# Mutations in a minibinder against the molybdopterin synthase sulfur carrier subunit

Target sequence (Gnathostomata): MCGSVVFFFSRPRSPDRRLFPAQVSVLYFARSAELAGLRCETLSVPRQITSLQLWEEIVKIHPRLAVIRDQVVFAVQQEYVLLGDQLLVLQPGDEVAIIPPISGG

Starting binder sequence: SPEADEEELRMLRRVLRMLRRPARRLERAIRNADGAARDELLEELRRVRRIERNYEAAYDAQARRVRRQQ

Computed backbone of the complex, before any changes:
């Protein structure tokens, strides 16, 4: 389902190109791929978005991911991202990776 | 299948490459932090390192599996 949505936070009305959506790739590995039901998808998200807002957008699409929130490394373009009010500046084609521990079975 | 086993090895290698920068960035941030902020960063680094070790072990096991097929 294609349902990229700017979360309910108000944005200033601005003609800045940084407010246009970016198409990003979300990559799921191990348990996160199982919970999401796929390994890769494209999302349209605001170019400037907090890390927590981005995580919440992903969970809105895949609610089962909420159970592993505290277990995953959340990486944007191979950089660590602490979930919270850290502002991300996304470019089209950026990769967002959800990397949980591998279960031993 | 040997093709699937090699693909799994490539995926594990990709994840390990993705984890290198998070760990190094956290290490730098810890050097510049103190108090509660430093403690939070140390906890995050422990979590990243645990996941890194987890994927390293999986990579090593998979590499041995692929070698046995050659």
């Amino acid at each position: 389902m294609c349902g990229s949505v700017v979360f309910f936070f108000s944005r200033p009305r601005s003609p800045d190109r940084r407010l246009f959506p970016a198409q990003v790739s979300v990559l799921y590995f191990a348990r996160s791929a199982e919970l999401a039901g796929l390994r890769c998808e494209t999302l349209s998200v605001p170019r400037q978005i907090t890390s927590l807002q981005l995580w919440e957008e992903i969970v809105k699409i895949h609610p089962r991911l909420a159970v592993i929130r505290d277990q995953v490394v959340f990486a944007v373009q191979q950089e660590y991202v602490l979930l919270g009010d850290q502002l991300l500046v996304l470019q089209p084609g950026d990769e967002v990776a959800i990397i949980p521990p591998i279960s031993g079975g | 299948s040997p093709e699937a086993d090699e693909e799994e090895l490539r995926m594990l290698r990709r994840v390990l490459r993705m984890l290198r920068r998070p760990a190094r960035r956290l290490e730098r941030a810890i050097r510049n932090a103190d108090g509660a902020a430093r403690d939070e960063l140390l906890e995050e680094l422990r979590r990243v390192r645990r996941i890194e070790r987890n994927y390293e072990a999986a990579y090593d096991a998979q590499a041995r599996r692929v070698r046995r097929q050659q």

All structures, and all judgments of a mutation's effect on binding, were computed rather than measured.

## M18->F/L19->V/R47->K/Y55->R

This mutant was strongly disfavored by the calculation. In the starting binder, M18 and L19 of helix 1 lay against target L27/F29 and V73/I99, respectively. On helix 2, R47 hydrogen-bonded to target V72 and Y80, while Y55 touched target I99 and I102 and bonded to the P100 backbone. The mutant could not be placed reliably, so the responsible change was unclear.

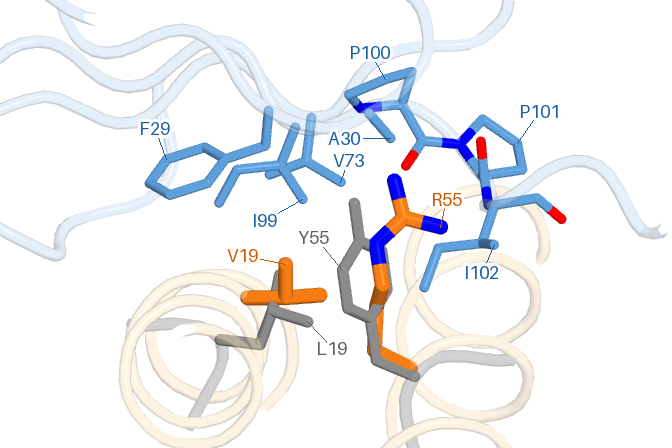
Binder Y55->R and L19->V overlaid on the parent pose near target V73, I99 and I102, with old side chains gray, new ones orange and target residues blue. Here and below, any dashes link polar atoms that lie close in one sampled model; a bond that most other predictions lack is treated as absent in the text.

## E6->A/E43->R/E44->Q/N54->Q

These mutations were predicted to strengthen binding. Binder positions 6 and 43 had no persistent target contact before or after. Q44 stayed against target L82 but lost the Y80 contacts of E44, and Q54 reproduced the interactions of N54 with target P101 and I102. The contacts did not explain the gain. This mutant became the parent sequence.

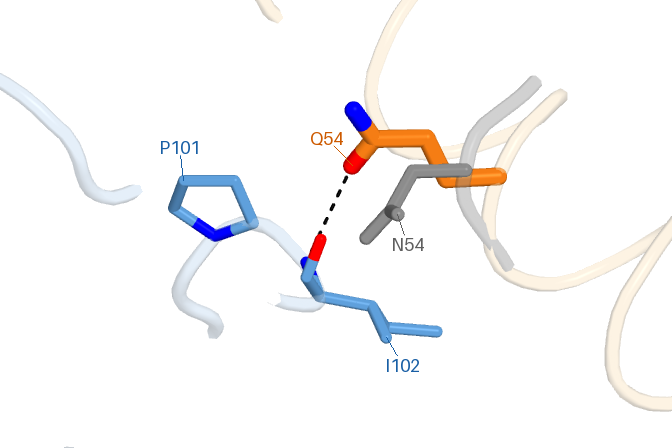
Binder N54->Q beside target P101 and I102.

## E7->Q/Y55->G

The pair came out far behind in the prediction and gave no dependable pose. Binder E7 had made no lasting contact, so the likelier cause was Y55->G. Glycine removed the ring that had rested on target I99 and I102, and it also tends to destabilize helices.

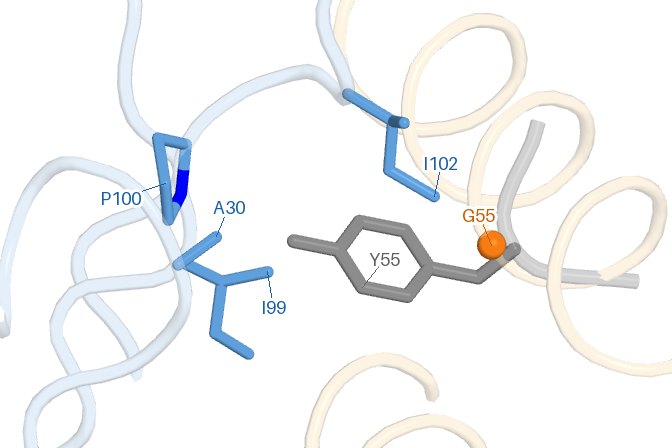
Binder Y55->G overlaid on the parent pose near target I99, P100 and I102.

## R14->E/P22->N/Q54->N

This combination was predicted to weaken binding, and the binder adopted a different pose. On helix 1, R14 had formed a salt bridge with target E95, whereas E14 lay against target Y80. Repulsion between the glutamates may have encouraged the move. Binder position 22 went from grazing target Y80 to touching L82, and N54 retained target P101 but lost I102.

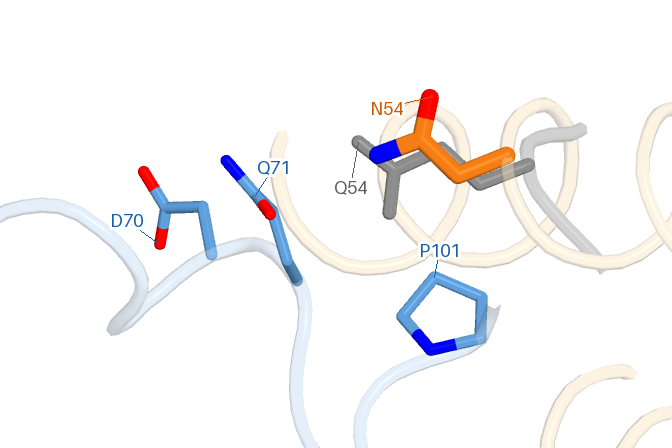
Binder Q54->N near target D70, Q71 and P101, with the parent overlaid on the mutant pose.

## R47->Y/Y55->E/A58->L

The calculation heavily disfavored these helix 2 mutations, and no reliable complex emerged. Binder R47 had donated hydrogen bonds to the backbone of target D70 and V72, a pattern that tyrosine would struggle to copy. Y55->E introduced a charge where a ring had met nonpolar target side chains, and L58 enlarged a residue at the edge of target I102. Any of these could have contributed.

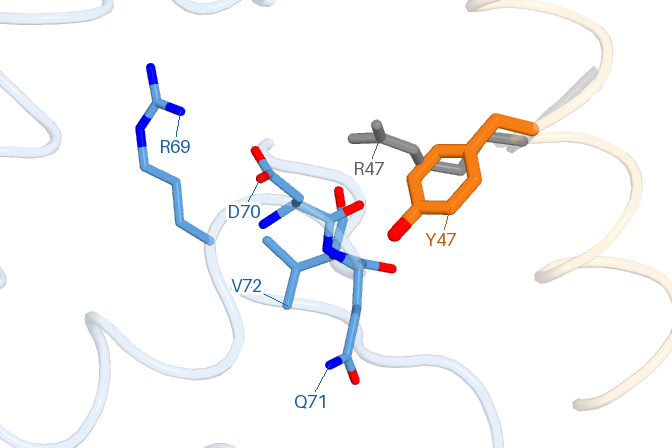
Binder R47->Y overlaid on the parent pose near target D70, Q71 and V72.

## V15->A/M18->I/R21->K

This helix 1 mutant came out ahead in the prediction. The smaller A15 kept target F29 but relinquished I99. I18 gave up target L27, retained F29 and A97, and reached I99 and Q78, while K21 met Q78 more fully than R21 had. Binder M11 and R14 also gained contacts with target R39 and F29, respectively. Trimming one side chain while branching its neighbor may have seated the helix better. The mutant became the parent sequence.

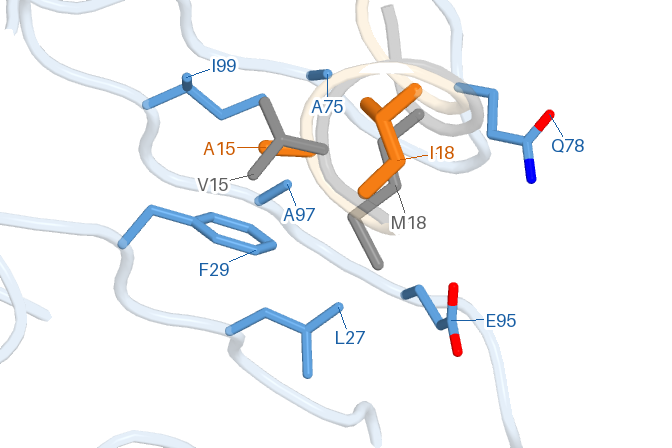
Binder M18->I and V15->A among target L27, F29, Q78, A97 and I99.

## E8->Y/L19->F/R47->D/I51->L

These mutations were predicted to be very harmful. Binder Y8 still touched target R39 but could not form the salt bridge of E8, and F19 lost target V73. The short, acidic D47 made none of the arginine's hydrogen bonds to target Q71, V72 and Y80. L51 added target V73 to its P101 contact, but binder R14 and I18 both lost target F29. The polar losses and looser helix 1 packing probably outweighed that addition.

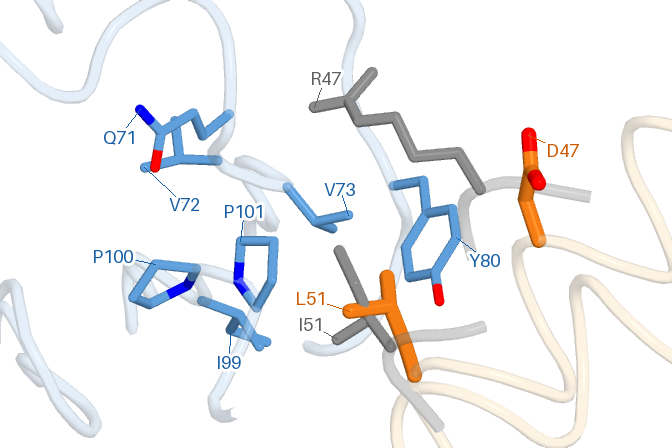
Binder I51->L and R47->D near target Q71, V72, V73, Y80 and P101.

## R14->V/A15->L/I18->D/Y55->M

This set was predicted to weaken binding greatly, and the pose shifted. Binder V14 lost the salt bridge to target E95, and D18 left the nonpolar patch at target F29, A97 and I99; they touched target F7 and F8 instead. The larger L15 contacted target F29 and A97, while M55 kept only target I99. Binder L19 also lost its contacts. A charge at position 18, next to added bulk at 15, plausibly displaced the helix.

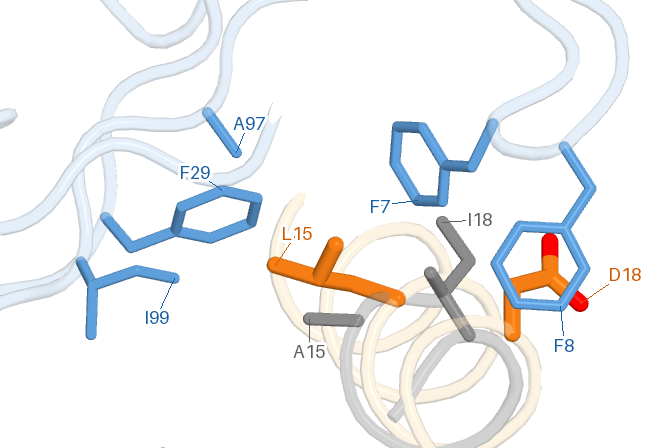
Binder I18->D and A15->L near target F8, F29, A97 and I99, with the parent overlaid on the mutant pose.

## M11->Q/A15->G/Q54->M/Y55->A

The prediction put this mutant far behind its parent, without a trustworthy pose. Binder M11, A15 and Y55 had all touched target F29, and their replacements were more polar or smaller. M54 also lacked the amide that had suited Q54 to bonding with the target I102 backbone. Reduced coverage of target F29 was one possible explanation.

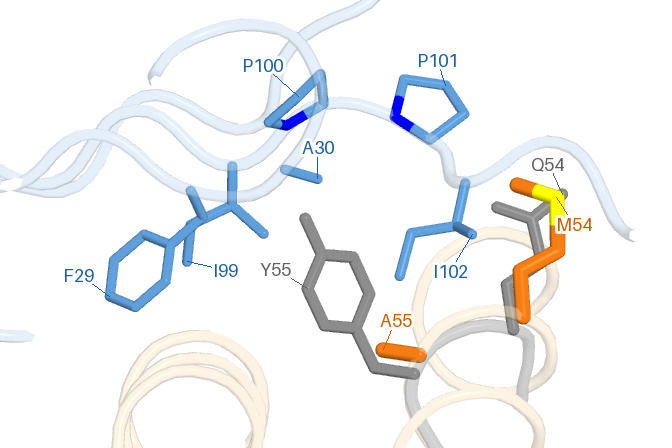
Binder Y55->A and Q54->M overlaid on the parent pose near target F29, P101 and I102.

## E8->Y/P22->W

This double mutant was strongly disfavored by the calculation. Binder W22 reached beyond target Y80, the proline's partner, to A75 and E79. However, Y8 lost target R39 altogether, binder I18 lost target Q78, and binder Y55 lost target F29. The bulky indole may have disturbed the neighboring packing, although its effect could not be separated from the missing salt bridge.

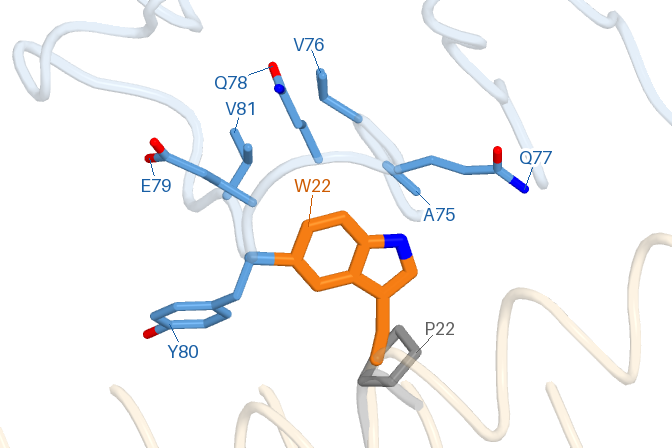
Binder P22->W beside target A75, E79 and Y80.

## E7->N/L19->F

These helix 1 changes were predicted to be harmful. Binder E7 had lain against target R39 in this parent, and N7 made no stable contact. F19 touched target V73 and I99, just as leucine had. Removing a negative charge near the target arginine may have mattered, or the rigid ring may have fitted less well.

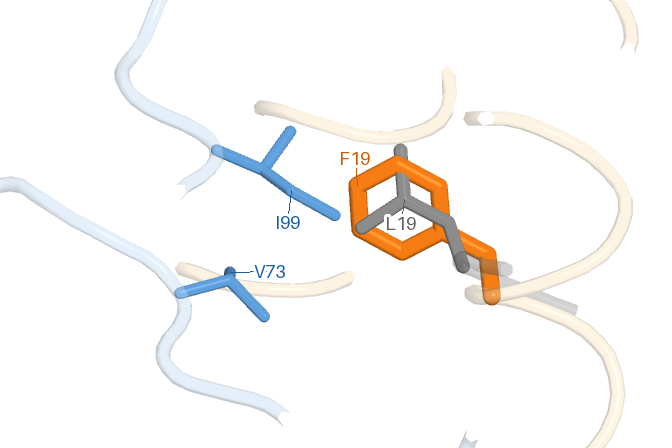
Binder L19->F beside target V73 and I99.

## M11->V/A15->S/L26->Y/Y55->F

A large loss of binding was predicted, and the mutant's placement was uncertain. Binder V11 and S15 offered shorter or more polar side chains where the parent met target F29, and Y26 enlarged the leucine that had rested on target Y80. F55 preserved the ring but lacked the hydroxyl that presumably bonded to the target P100 backbone. The accompanying changes prevented a clean test of that hydroxyl.

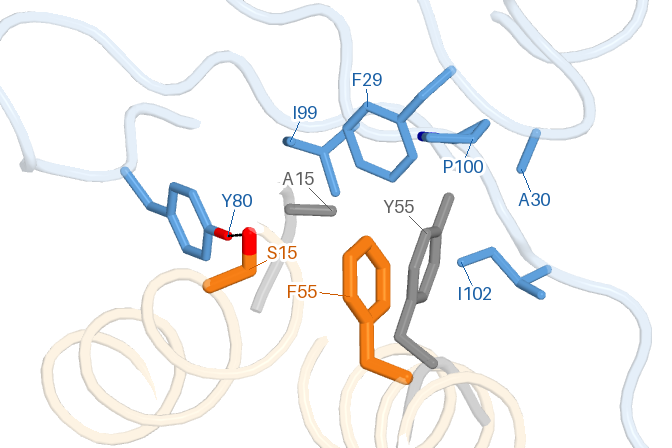
Binder Y55->F and A15->S overlaid on the parent pose near target F29, I99, P100 and I102.

## E8->I/R14->V/Q44->I/R47->S

This mutant came out behind in the prediction. Binder I8 and V14 forfeited the salt bridges to target R39 and E95, although V14 touched target M1 and F29. I44 stayed against target Y80 and L82 without the glutamine's hydrogen bond, and S47 no longer engaged the target. The remaining nonpolar contacts apparently did not compensate for the polar losses.

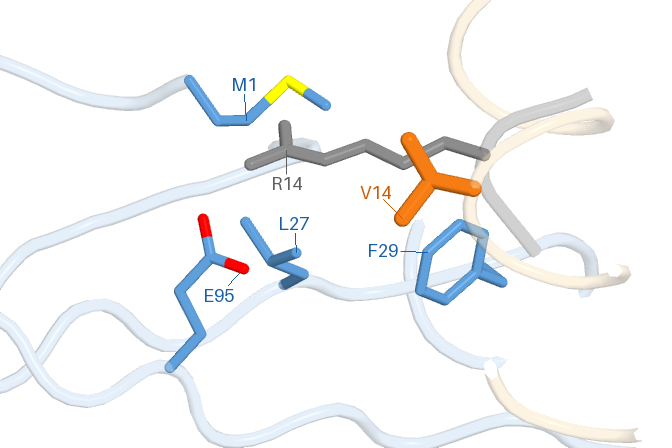
Binder R14->V near target M1, L27, F29 and E95.

## E8->Q/R47->K/V48->L/Y55->N

The calculation disfavored this set by a wide margin. Binder Q8 lost target R39, and K47 kept only the backbone hydrogen bond to target V72. N55 retained target I102 but lost F29, I99 and the bond to P100. Binder L48 and I51 gained packing against target V73, and binder A58 against target I102, but this seemed a poor exchange for the lost interactions.

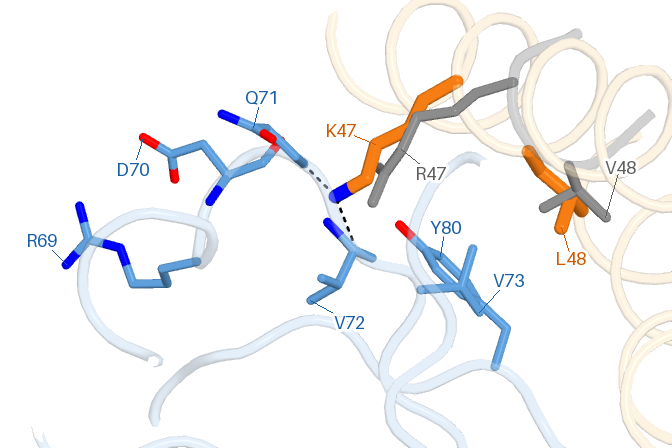
Binder R47->K and V48->L near target Q71, V72, V73 and Y80.

## M11->F/R25->Q/Q44->K/Y55->I

These mutations were predicted to weaken binding sharply, and no credible pose was obtained. Binder F11 replaced a flexible side chain lying against target F29 and R39, Q25 removed the charge paired with target E79, and K44 altered a partner of target Y80. I55 was nonpolar but lacked the tyrosine's reach and hydroxyl. Their individual effects remained unresolved.

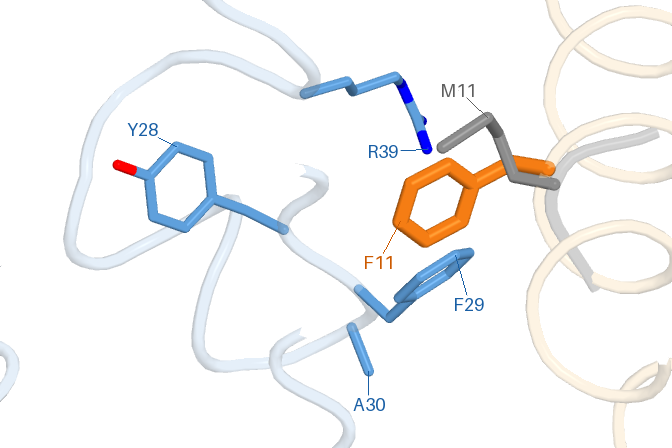
Binder M11->F overlaid on the parent pose near target F29 and R39.

## P22->L/I51->H

This pair came out far ahead in the prediction. Binder P22 had touched only target Y80, whereas L22 also met A75, Q78 and E79. Binder I51 had touched only target P101, whereas H51 also lay against V73, I99 and P100 and hydrogen-bonded to the Q71 and I99 backbones. Histidine thus appeared to combine a flat packing surface with well-placed polar atoms.

Binder R25 gained hydrogen bonds to the target Q77 and Q78 backbones, perhaps because removing the proline relaxed helix 1. Binder I18 lost target Q78 and A97, and binder Q44 lost its hydrogen bond to target Y80. Neither mutation was tested alone, and both passed into the parent sequence.

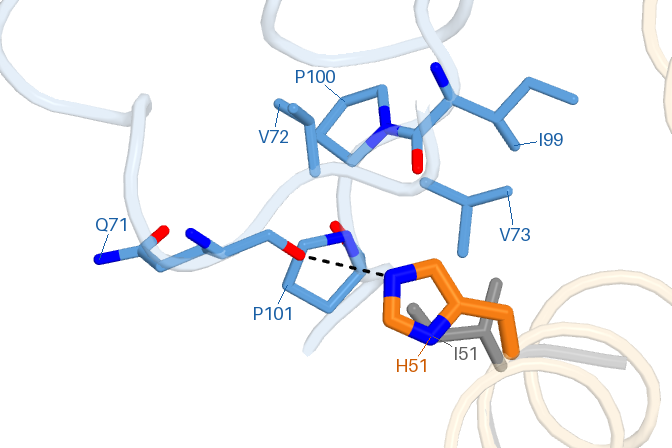
Binder I51->H among target Q71, V73, I99, P100 and P101.

## R25->L/Y55->V

This mutant was predicted to be very harmful to binding. Binder L25 only brushed target Q78, losing the arginine's backbone hydrogen bonds and its salt bridge with target E79. V55 kept target I102 but lost F29, A30, I99 and the bond to P100. Both helices therefore probably lost an anchor, and the parent sequence was retained.

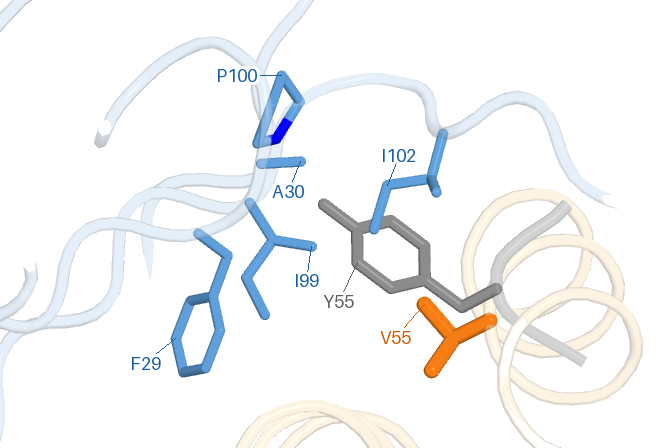
Binder Y55->V near target F29, A30, I99, P100 and I102.

## Best design and target preferences

The best design carried E6->A/V15->A/M18->I/R21->K/P22->L/E43->R/E44->Q/I51->H/N54->Q. It was predicted to bind far more strongly than the starting binder, with a confidently modelled interface.

Final binder sequence: SPEADAEELRMLRRALRILRKLARRLERAIRNADGAARDELLRQLRRVRRHERQYEAAYDAQARRVRRQQ

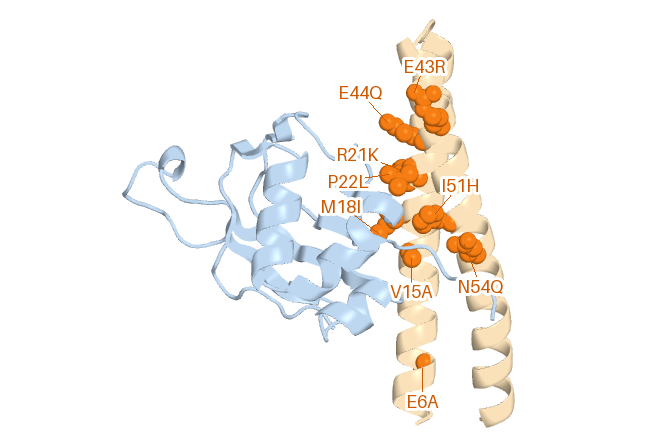
The final complex, with the target pale blue, the binder pale orange and side chains that differ from the start shown as orange spheres.

The predictions favored nonpolar coverage of target F29, V73 and I99 by binder M11, a small A15, and aliphatic I18 and L19. Binder L22, L26 and V48 extended this surface over target Y80. On helix 2, they favored side chains that both packed and hydrogen-bonded to the target backbone: H51 at target Q71 and I99, Q54 at target I102, and Y55 at target P100. Every mutant lacking Y55 fell far behind, although each also carried other changes.

Around this core, the predictions favored complementary charges, with binder E8 facing target R39, binder R14 facing target E95, and binder R25 facing target E79. Binder R47 supplied long-reaching hydrogen-bond donors for the backbone around target V72. Disfavored mutants included those that removed these polar partners, placed an acid at binder position 18, or put large aromatic residues at binder positions 19 or 22. Because all mutations were made in groups, these preferences remained inferences about individual positions.